The target is a HAD family hydrolase from the Terrabacteria group, possibly a single domain of it: MDQKRLIIFFDSGDTIVDESTEVRDVEGIVRSADLIPGADTTIQTLHERGYTLALVADGDTQSFKNVFKQHGLNDYFSAMIISENIKAVKPSPRMFKAAIGALDLSEADFSRTVMIGNNLSRDMKGANALGIASIFQSWTPRYPHEPADESERPTYTVSEPLQLLELIERLNAELK

The starting design is a 72-residue minibinder: MALAVEFNEDSDEGYMIPRELTEEERKAYGVKENEVLLPSLKVIPFEELAEGDNYKQYGISESILEKLKELL

Predicted structure:
């Protein structure tokens, strides 16, 4: 399998996982959740096409472990950066630097990296500050859809996971 | 051997760096032989960390896992 040059960072909640469907135990740990329509197909297809995927998510490790096991997603991701383990949250550069480092890459590789998320002030702002192209997925009504300033302005926008497939292929083909 | 994985944001070798704990650190954090102290200050046995893909959940690369194994 030929490895693609574009590196893909994914947010989880309301980007892959439908947070409105989360079932929590008495300690607040998510035991199960549904995926956003098309998210599993999108992730599986990107992996099969040779893209490197990393999770960059704020939350607790056990909750992500449970949901990713439920849907068989672990094998598609080469790294999983979770704020509980990092002691930082997005938009902290530590989250993104930890992700690129976990892939055995460096900051030079941010120029061939994209961040896909649904939160302008965290996902888009964090990526933009590091020269990581930002892809805003507008599927959820839960967070603002309008940037508060230029630091939050996404490079690209999609409304749902399946639209990522054509966009990612184009972005990868345009890399030098 | 009691180990840690720490952030080193200035390293060209990566941001999560394995190292051996000192005797003082082992006592302070309660880290036993063949255990790893994570950045969250959670302690996990190396065998558990290395089982399947468990290390990926903590942001640890395959390269770093191998370095941890070499330090044991």
């Amino acid at each position: 399998m030929d490895q693609k040059r574009l590196i893909i960072f994914f947010d989880s909640g309301d980007t892959i996982v439908d947070e409105s469907t989360e079932v929590r135990d008495v300690e607040g740990i998510v035991r199960s959740a549904d995926l956003i329509p098309g998210a599993d197909t999108t992730i599986q297809t990107l992996h099969e096409r040779g893209y490197t995927l990393a999770l960059v998510a704020d939350g607790d490790t056990q909750s992500f472990k449970n949901v990713f096991k439920q849907h068989g997603l672990n094998d598609y991701f080469s790294a999983m950066i979770i704020s509980e383990n990092i002691k930082a949250v997005k938009p902290s550069p530590r989250m993104f630097k930890a992700a690129i480092g976990a892939l055995d890459l460096s900051e030079a590789d941010f120029s061939r990296t994209v961040m896909i998320g649904n939160n302008l002030s965290r996902d888009m702002k964090g990526a933009n500050a590091l020269g990581i192209a930002s892809i805003f997925q507008s599927w959820t009504p839960r967070y603002p859809h309008e940037p508060a300033d230029e630091s939050e302005r996404p490079t690209y926008t999609v409304s749902e996971p399946l639209q990522l497939l054509e966009l990612i292929e184009r972005l990868n083909a345009e890399l030098k | 051997m009691a180990l840690a994985v720490e952030f080193n944001e200035d390293s060209d070798e990566g941001y999560m760096i394995p190292r051996e704990l000192t005797e003082e650190e082992r006592k302070a954090y309660g880290v036993k032989e063949n255990e790893v102290l994570l950045p969250s200050l959670k302690v996990i046995p190396f065998e558990e960390l290395a089982e399947g893909d468990n290390y990926k959940q903590y942001g640890i690369s395959e390269s770093i896992l191998e370095k941890l194994k070499e330090l044991l």

The site spans target helices bearing Ile86, Arg94, Lys97 and Ala98, a strand containing Met80, and nearby loops. All structures and binding effects here come from computation, not experiment. Each step makes substitutions in the binder and is compared with the baseline, the best design so far.

What happens with p.Tyr15Trp and p.Gly59Glu, both in loops?

Result: Predicted binding is greatly reduced. Tyr15 lies against target Lys97, Ile100 and Gly101 and hydrogen-bonds to Glu107, while Gly59 only grazes the target. The variant cannot be placed reliably, so its contacts are unknown.

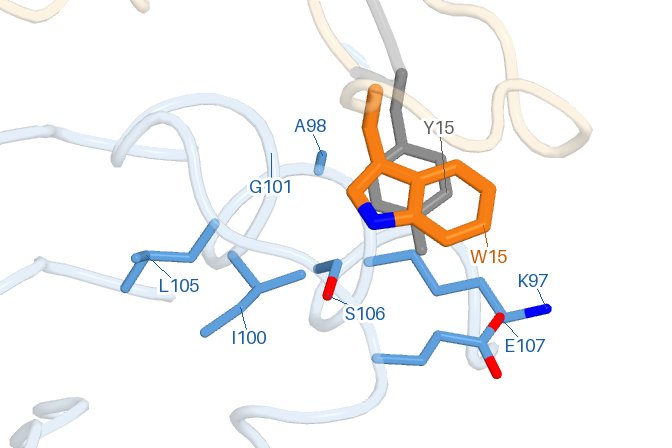
The p.Tyr15Trp substitution near target Lys97, Ile100 and Glu107, with the old side chain gray, the new one orange and target residues blue. These views use one predicted model apiece and draw its polar contacts as dashes; some don't hold up in repeat predictions, and the text doesn't count them.

What if p.Tyr15Trp comes with p.Phe7Arg, in the first strand?

Result: Again, predicted binding is sharply reduced. Phe7 rests on target Ile86, Arg94 and Ala98, where arginine would bring like charges together. With no dependable pose, neither substitution can be singled out.

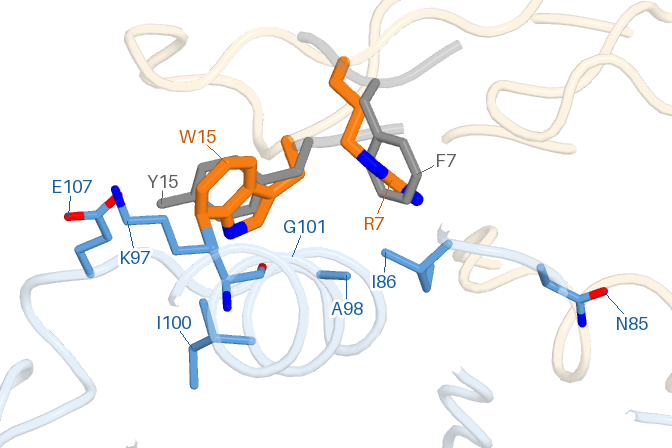
The p.Tyr15Trp and p.Phe7Arg substitutions near target Ile86, Lys97 and Ile100.

How do p.Phe7Trp and p.Gly59Tyr fare?

Result: They leave predicted binding much reduced. Both add bulk, and removing glycine restricts the loop's backbone, but the pose is too uncertain to show whether either effect matters.

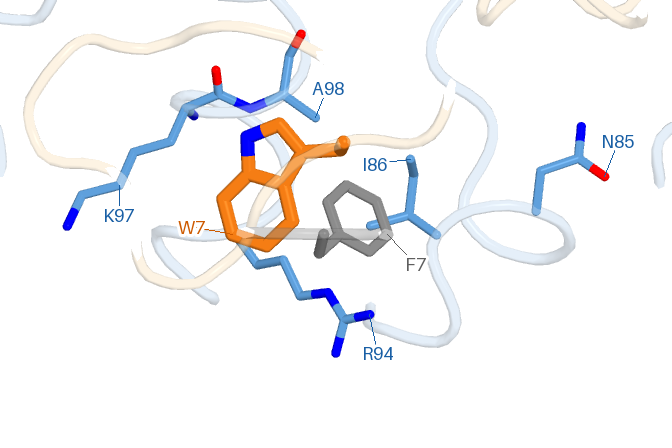
The p.Phe7Trp substitution beside target Ile86, Arg94 and Ala98.

What does the loop substitution p.Pro39Phe do?

Result: Predicted binding is greatly improved. Proline only brushes target Asn85 and Lys87, whereas phenylalanine settles against Ile86, plausibly burying nonpolar surface. The pose shifts too: binder Phe7, Glu9 and Met16 gain packing on target Lys97, Arg94 and Ala98 respectively, while binder Tyr58 and Ser61 lose contacts. This becomes the baseline.

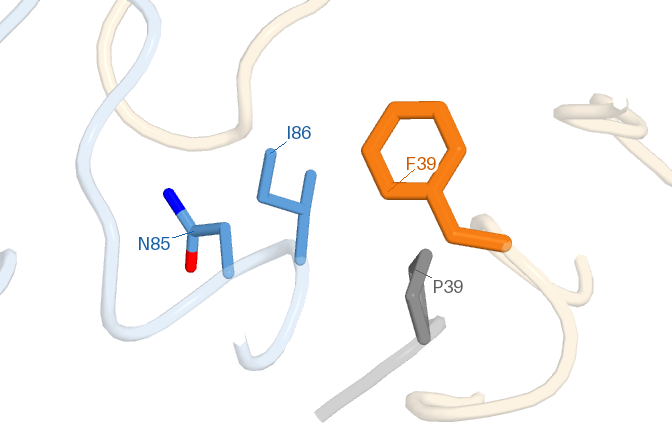
The p.Pro39Phe substitution beside target Asn85 and Ile86.

What follows from p.Lys56Asn, in the third helix?

Result: Here predicted binding is reduced. Lysine hydrogen-bonds to the target backbone at Asn74 and Phe77. The shorter asparagine keeps only the Phe77 bond, though it touches Met80, and binder Gln57 also loses its bond to Asn74. Those bonds may be lost without enough packing in return.

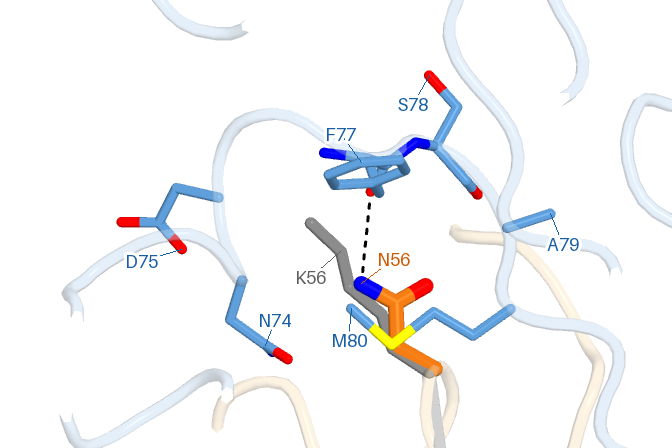
The p.Lys56Asn substitution near target Asn74, Phe77 and Met80.

What does one added hydroxyl do in p.Phe7Tyr?

Result: It greatly reduces predicted binding. The ring stays on target Arg94 and Ala98 but leaves Lys97, and binder Glu9 stops packing on Arg94. The contact changes are modest for such a drop, but a polar tip may be poorly accommodated here.

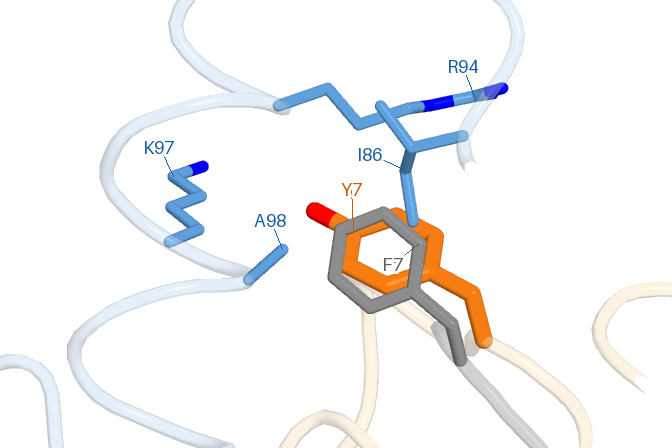
The p.Phe7Tyr substitution among target Arg94, Lys97 and Ala98.

How about p.Leu41Asp, in the fourth strand, with p.Gln57Leu, in the third helix?

Result: Predicted binding is essentially unchanged, and the baseline stays. Asp41 keeps target Lys87 but gives up Ile86. Leu57 trades contact with target Thr61 and a hydrogen bond to Asn74 for packing on Met80, which binder Lys56 now touches too. Gains and losses may cancel.

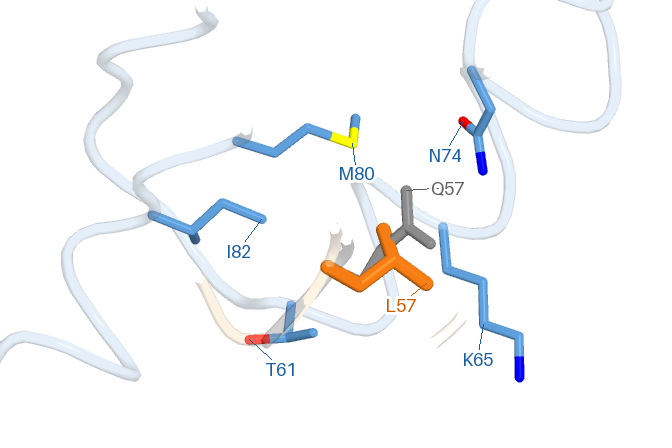
The p.Gln57Leu substitution near target Lys65, Asn74 and Met80.

And p.Gln57Leu together with p.Phe7Leu?

Result: This pair improves predicted binding. Leu7 holds target Arg94 and Ala98 but not Lys97. Leu57 keeps target Lys65 and a backbone bond to Asn85, dropping Thr61 and Asn74. Elsewhere, binder Lys42 gains a hydrogen bond to Asn85, and binder Lys56 gains contacts with Phe77 and Met80. The benefit may be indirect, and neither leucine is isolated. Both join the baseline.

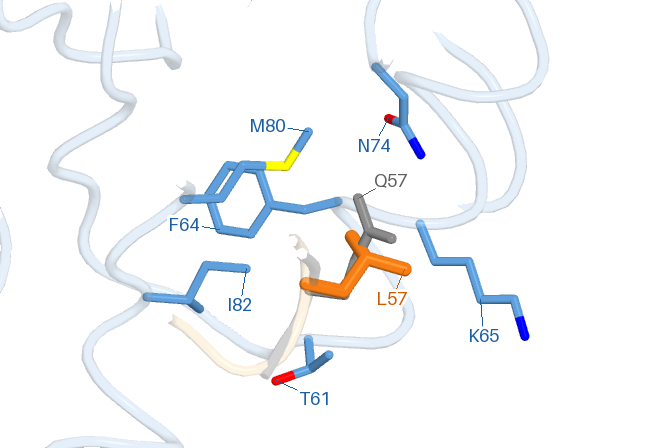
The p.Gln57Leu substitution near target Thr61, Lys65 and Met80.

What comes of p.Met16Gln, in the second strand, plus p.Lys56Leu?

Result: Predicted binding is improved, and both are carried forward. Gln16 retains methionine's packing on target Gly101 and Ala102 and replaces packing on Ala98 with a hydrogen bond to its backbone. Leu56 exchanges lysine's hydrogen bonds for packing along target Ser78, Ala79 and Met80. That broader nonpolar contact may compensate where asparagine's does not, though the credit cannot be divided.

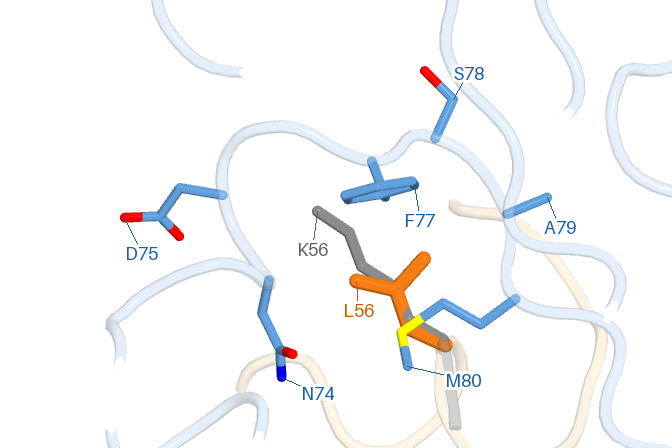
The p.Lys56Leu substitution along target Ser78, Ala79 and Met80.

What about p.Ser40Trp, in a loop, and p.Lys67His, in the fourth helix?

Result: A large reduction in predicted binding follows. Ser40 hardly reaches target Lys87, and tryptophan finds no lasting partner. The shorter, mostly neutral His67 loses lysine's salt bridge to target Asp104, a plausible cost. Binder Leu7 and Glu9 also lose their baseline contacts with Ile86 and Lys97 respectively.

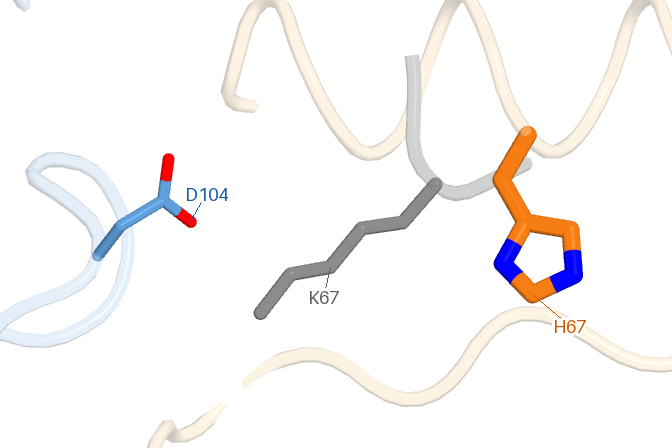
The p.Lys67His substitution near target Asp104.

What is the effect of p.Leu7Arg with the loop substitution p.Glu9Ile?

Result: Predicted binding is strongly reduced, and no reliable pose emerges. Leu7 sits on target Ile86, Arg94 and Ala98, and Glu9 forms a salt bridge with Arg94. The pair removes that bridge's negative charge and adds a positive one nearby, probably a poor match.

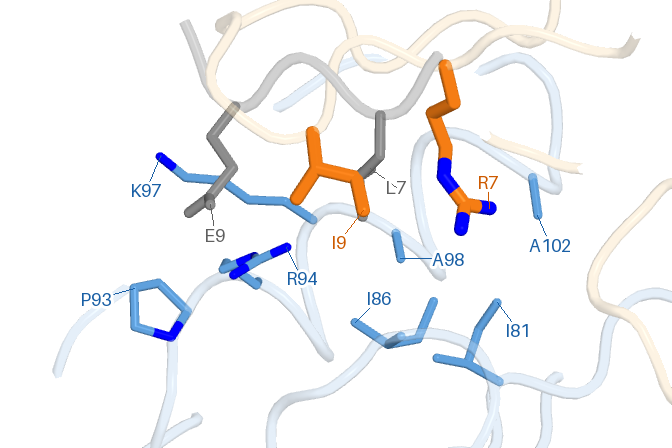
The p.Glu9Ile and p.Leu7Arg substitutions near target Ile86, Arg94 and Lys97.

How does the design respond to p.Glu9Asp and p.Tyr15Phe?

Result: Its predicted binding is greatly reduced. Asp9 preserves the salt bridge to target Arg94 and the backbone bond to Lys97, but packs on neither. Phe15 leaves target Lys97 and Phe110 for Gly101 and Ser106, and binder Leu7 loses Ile86. Keeping the charge and the ring appears insufficient.

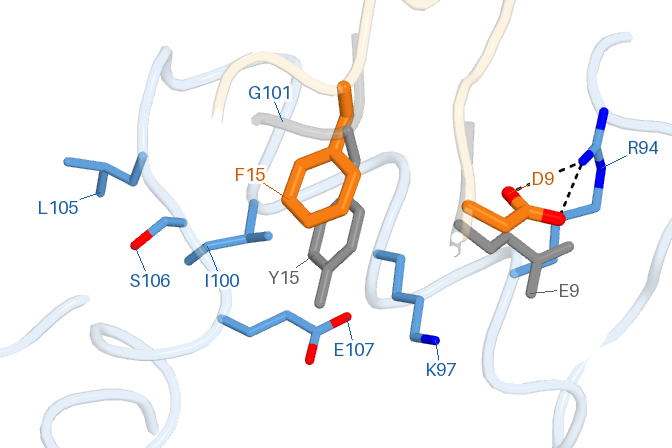
The p.Tyr15Phe and p.Glu9Asp substitutions near target Arg94, Lys97 and Glu107.

Suppose p.Tyr15Phe accompanies p.Lys42Tyr, in the fourth strand?

Result: Much reduced binding is predicted, without a trustworthy pose. Lys42 makes a salt bridge with target Glu84 and a hydrogen bond to Asn85. Neutral tyrosine cannot supply that charge pairing, although Phe15 may also contribute.

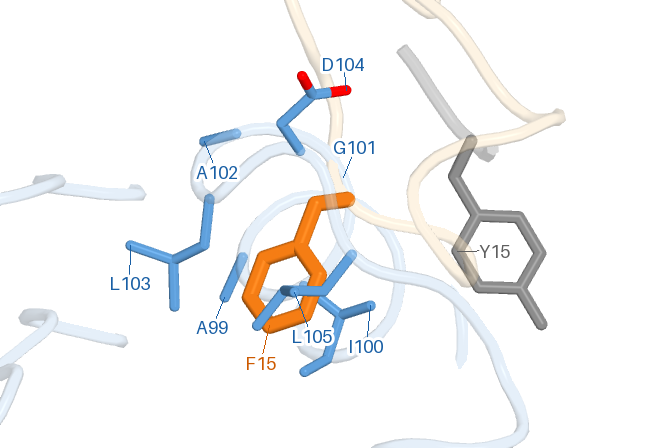
The p.Tyr15Phe substitution, laid onto the earlier design's pose, near target Ile100, Gly101 and Leu105.

And when p.Tyr15Phe is paired with p.Glu9Ser?

Result: Predicted binding is again greatly reduced. Small, uncharged Ser9 loses target Arg94 and only skims Lys97. Phe15 trades target Phe110 for Gly101 and Ser106, and binder Leu7 leaves Ile86. Phe15 recurs in these losses but is never tested alone.

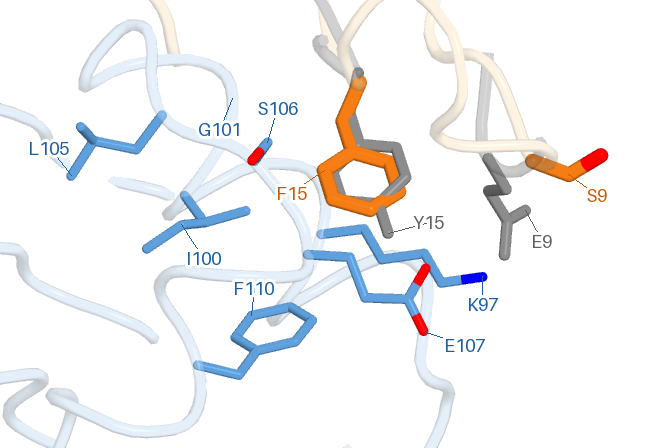
The p.Tyr15Phe and p.Glu9Ser substitutions near target Lys97, Ile100 and Phe110.

What do p.Glu9Lys and p.Leu56Val produce?

Result: They sharply reduce predicted binding and leave the pose unresolved. Lysine reverses the charge facing target Arg94 and Lys97, while valine has less reach than leucine toward target Ser78, Ala79 and Met80. Either could be costly.

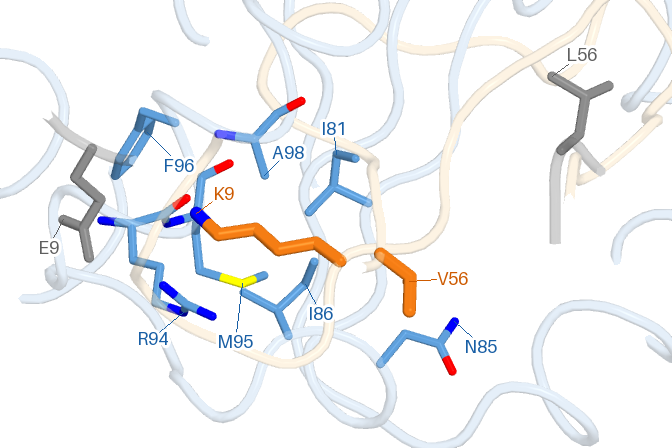
The p.Leu56Val and p.Glu9Lys substitutions, laid onto the earlier design's pose, with target Ile81, Ile86 and Arg94.

What happens with p.Leu7Glu alone?

Result: The reduction in predicted binding is large, with no credible placement. Although target Arg94 is positive, leucine also covers Ile86 and Ala98. Burying a carboxylate there is probably costly, consistent with this position preferring nonpolar side chains.

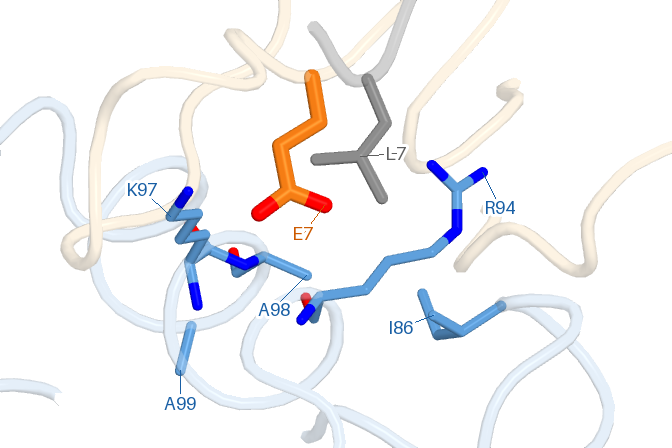
The p.Leu7Glu substitution, laid onto the earlier design's pose, near target Ile86, Arg94 and Ala98.

What does p.Tyr15Met do by itself?

Result: Predicted binding is greatly reduced. Tyrosine spans target Lys97, Ile100, Glu107 and Phe110, whereas flexible methionine merely grazes Leu105. Binder Leu7, Glu9 and Gln16 lose contacts too, suggesting that tyrosine helps seat its neighbors.

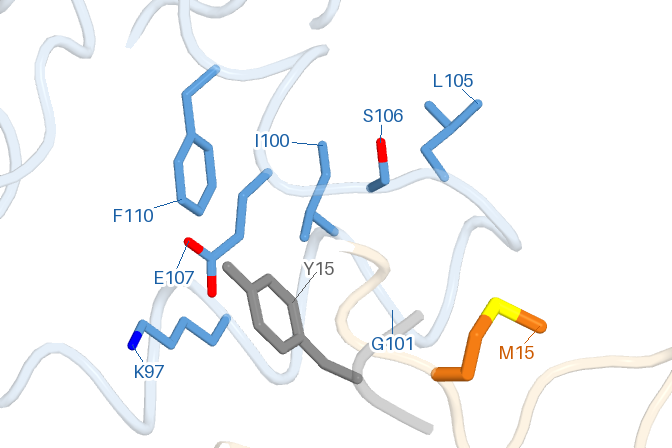
The p.Tyr15Met substitution near target Lys97, Ile100, Leu105 and Phe110.

The best design carries p.Phe7Leu, p.Met16Gln, p.Pro39Phe, p.Lys56Leu and p.Gln57Leu. Its modelled interface is confident, and predicted binding is greatly improved over the start: MALAVELNEDSDEGYQIPRELTEEERKAYGVKENEVLLFSLKVIPFEELAEGDNYLLYGISESILEKLKELL

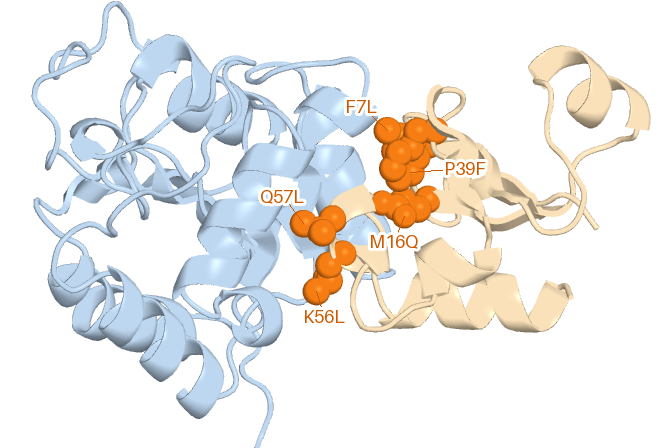
The final complex, with the target pale blue, the binder pale orange and side chains that differ from the start as orange spheres.

What does this target want from a binder? The predictions favor nonpolar packing around target Ile86, Arg94 and Ala98, supplied by binder Phe39 and Leu7, and tyrosine at binder position 15 against target Lys97, Ile100 and Phe110. With evidence only from paired substitutions, they also favor binder Leu56 and Leu57 near target Met80, Gln16 bonding to the target backbone, and three salt bridges: binder Glu9 to target Arg94, Lys42 to Glu84 and Lys67 to Asp104.

They argue against polar or charged side chains at binder position 7, asparagine at 56 and methionine at 15. Every variant replacing Glu9 or Tyr15 has much lower predicted binding, so both are best kept.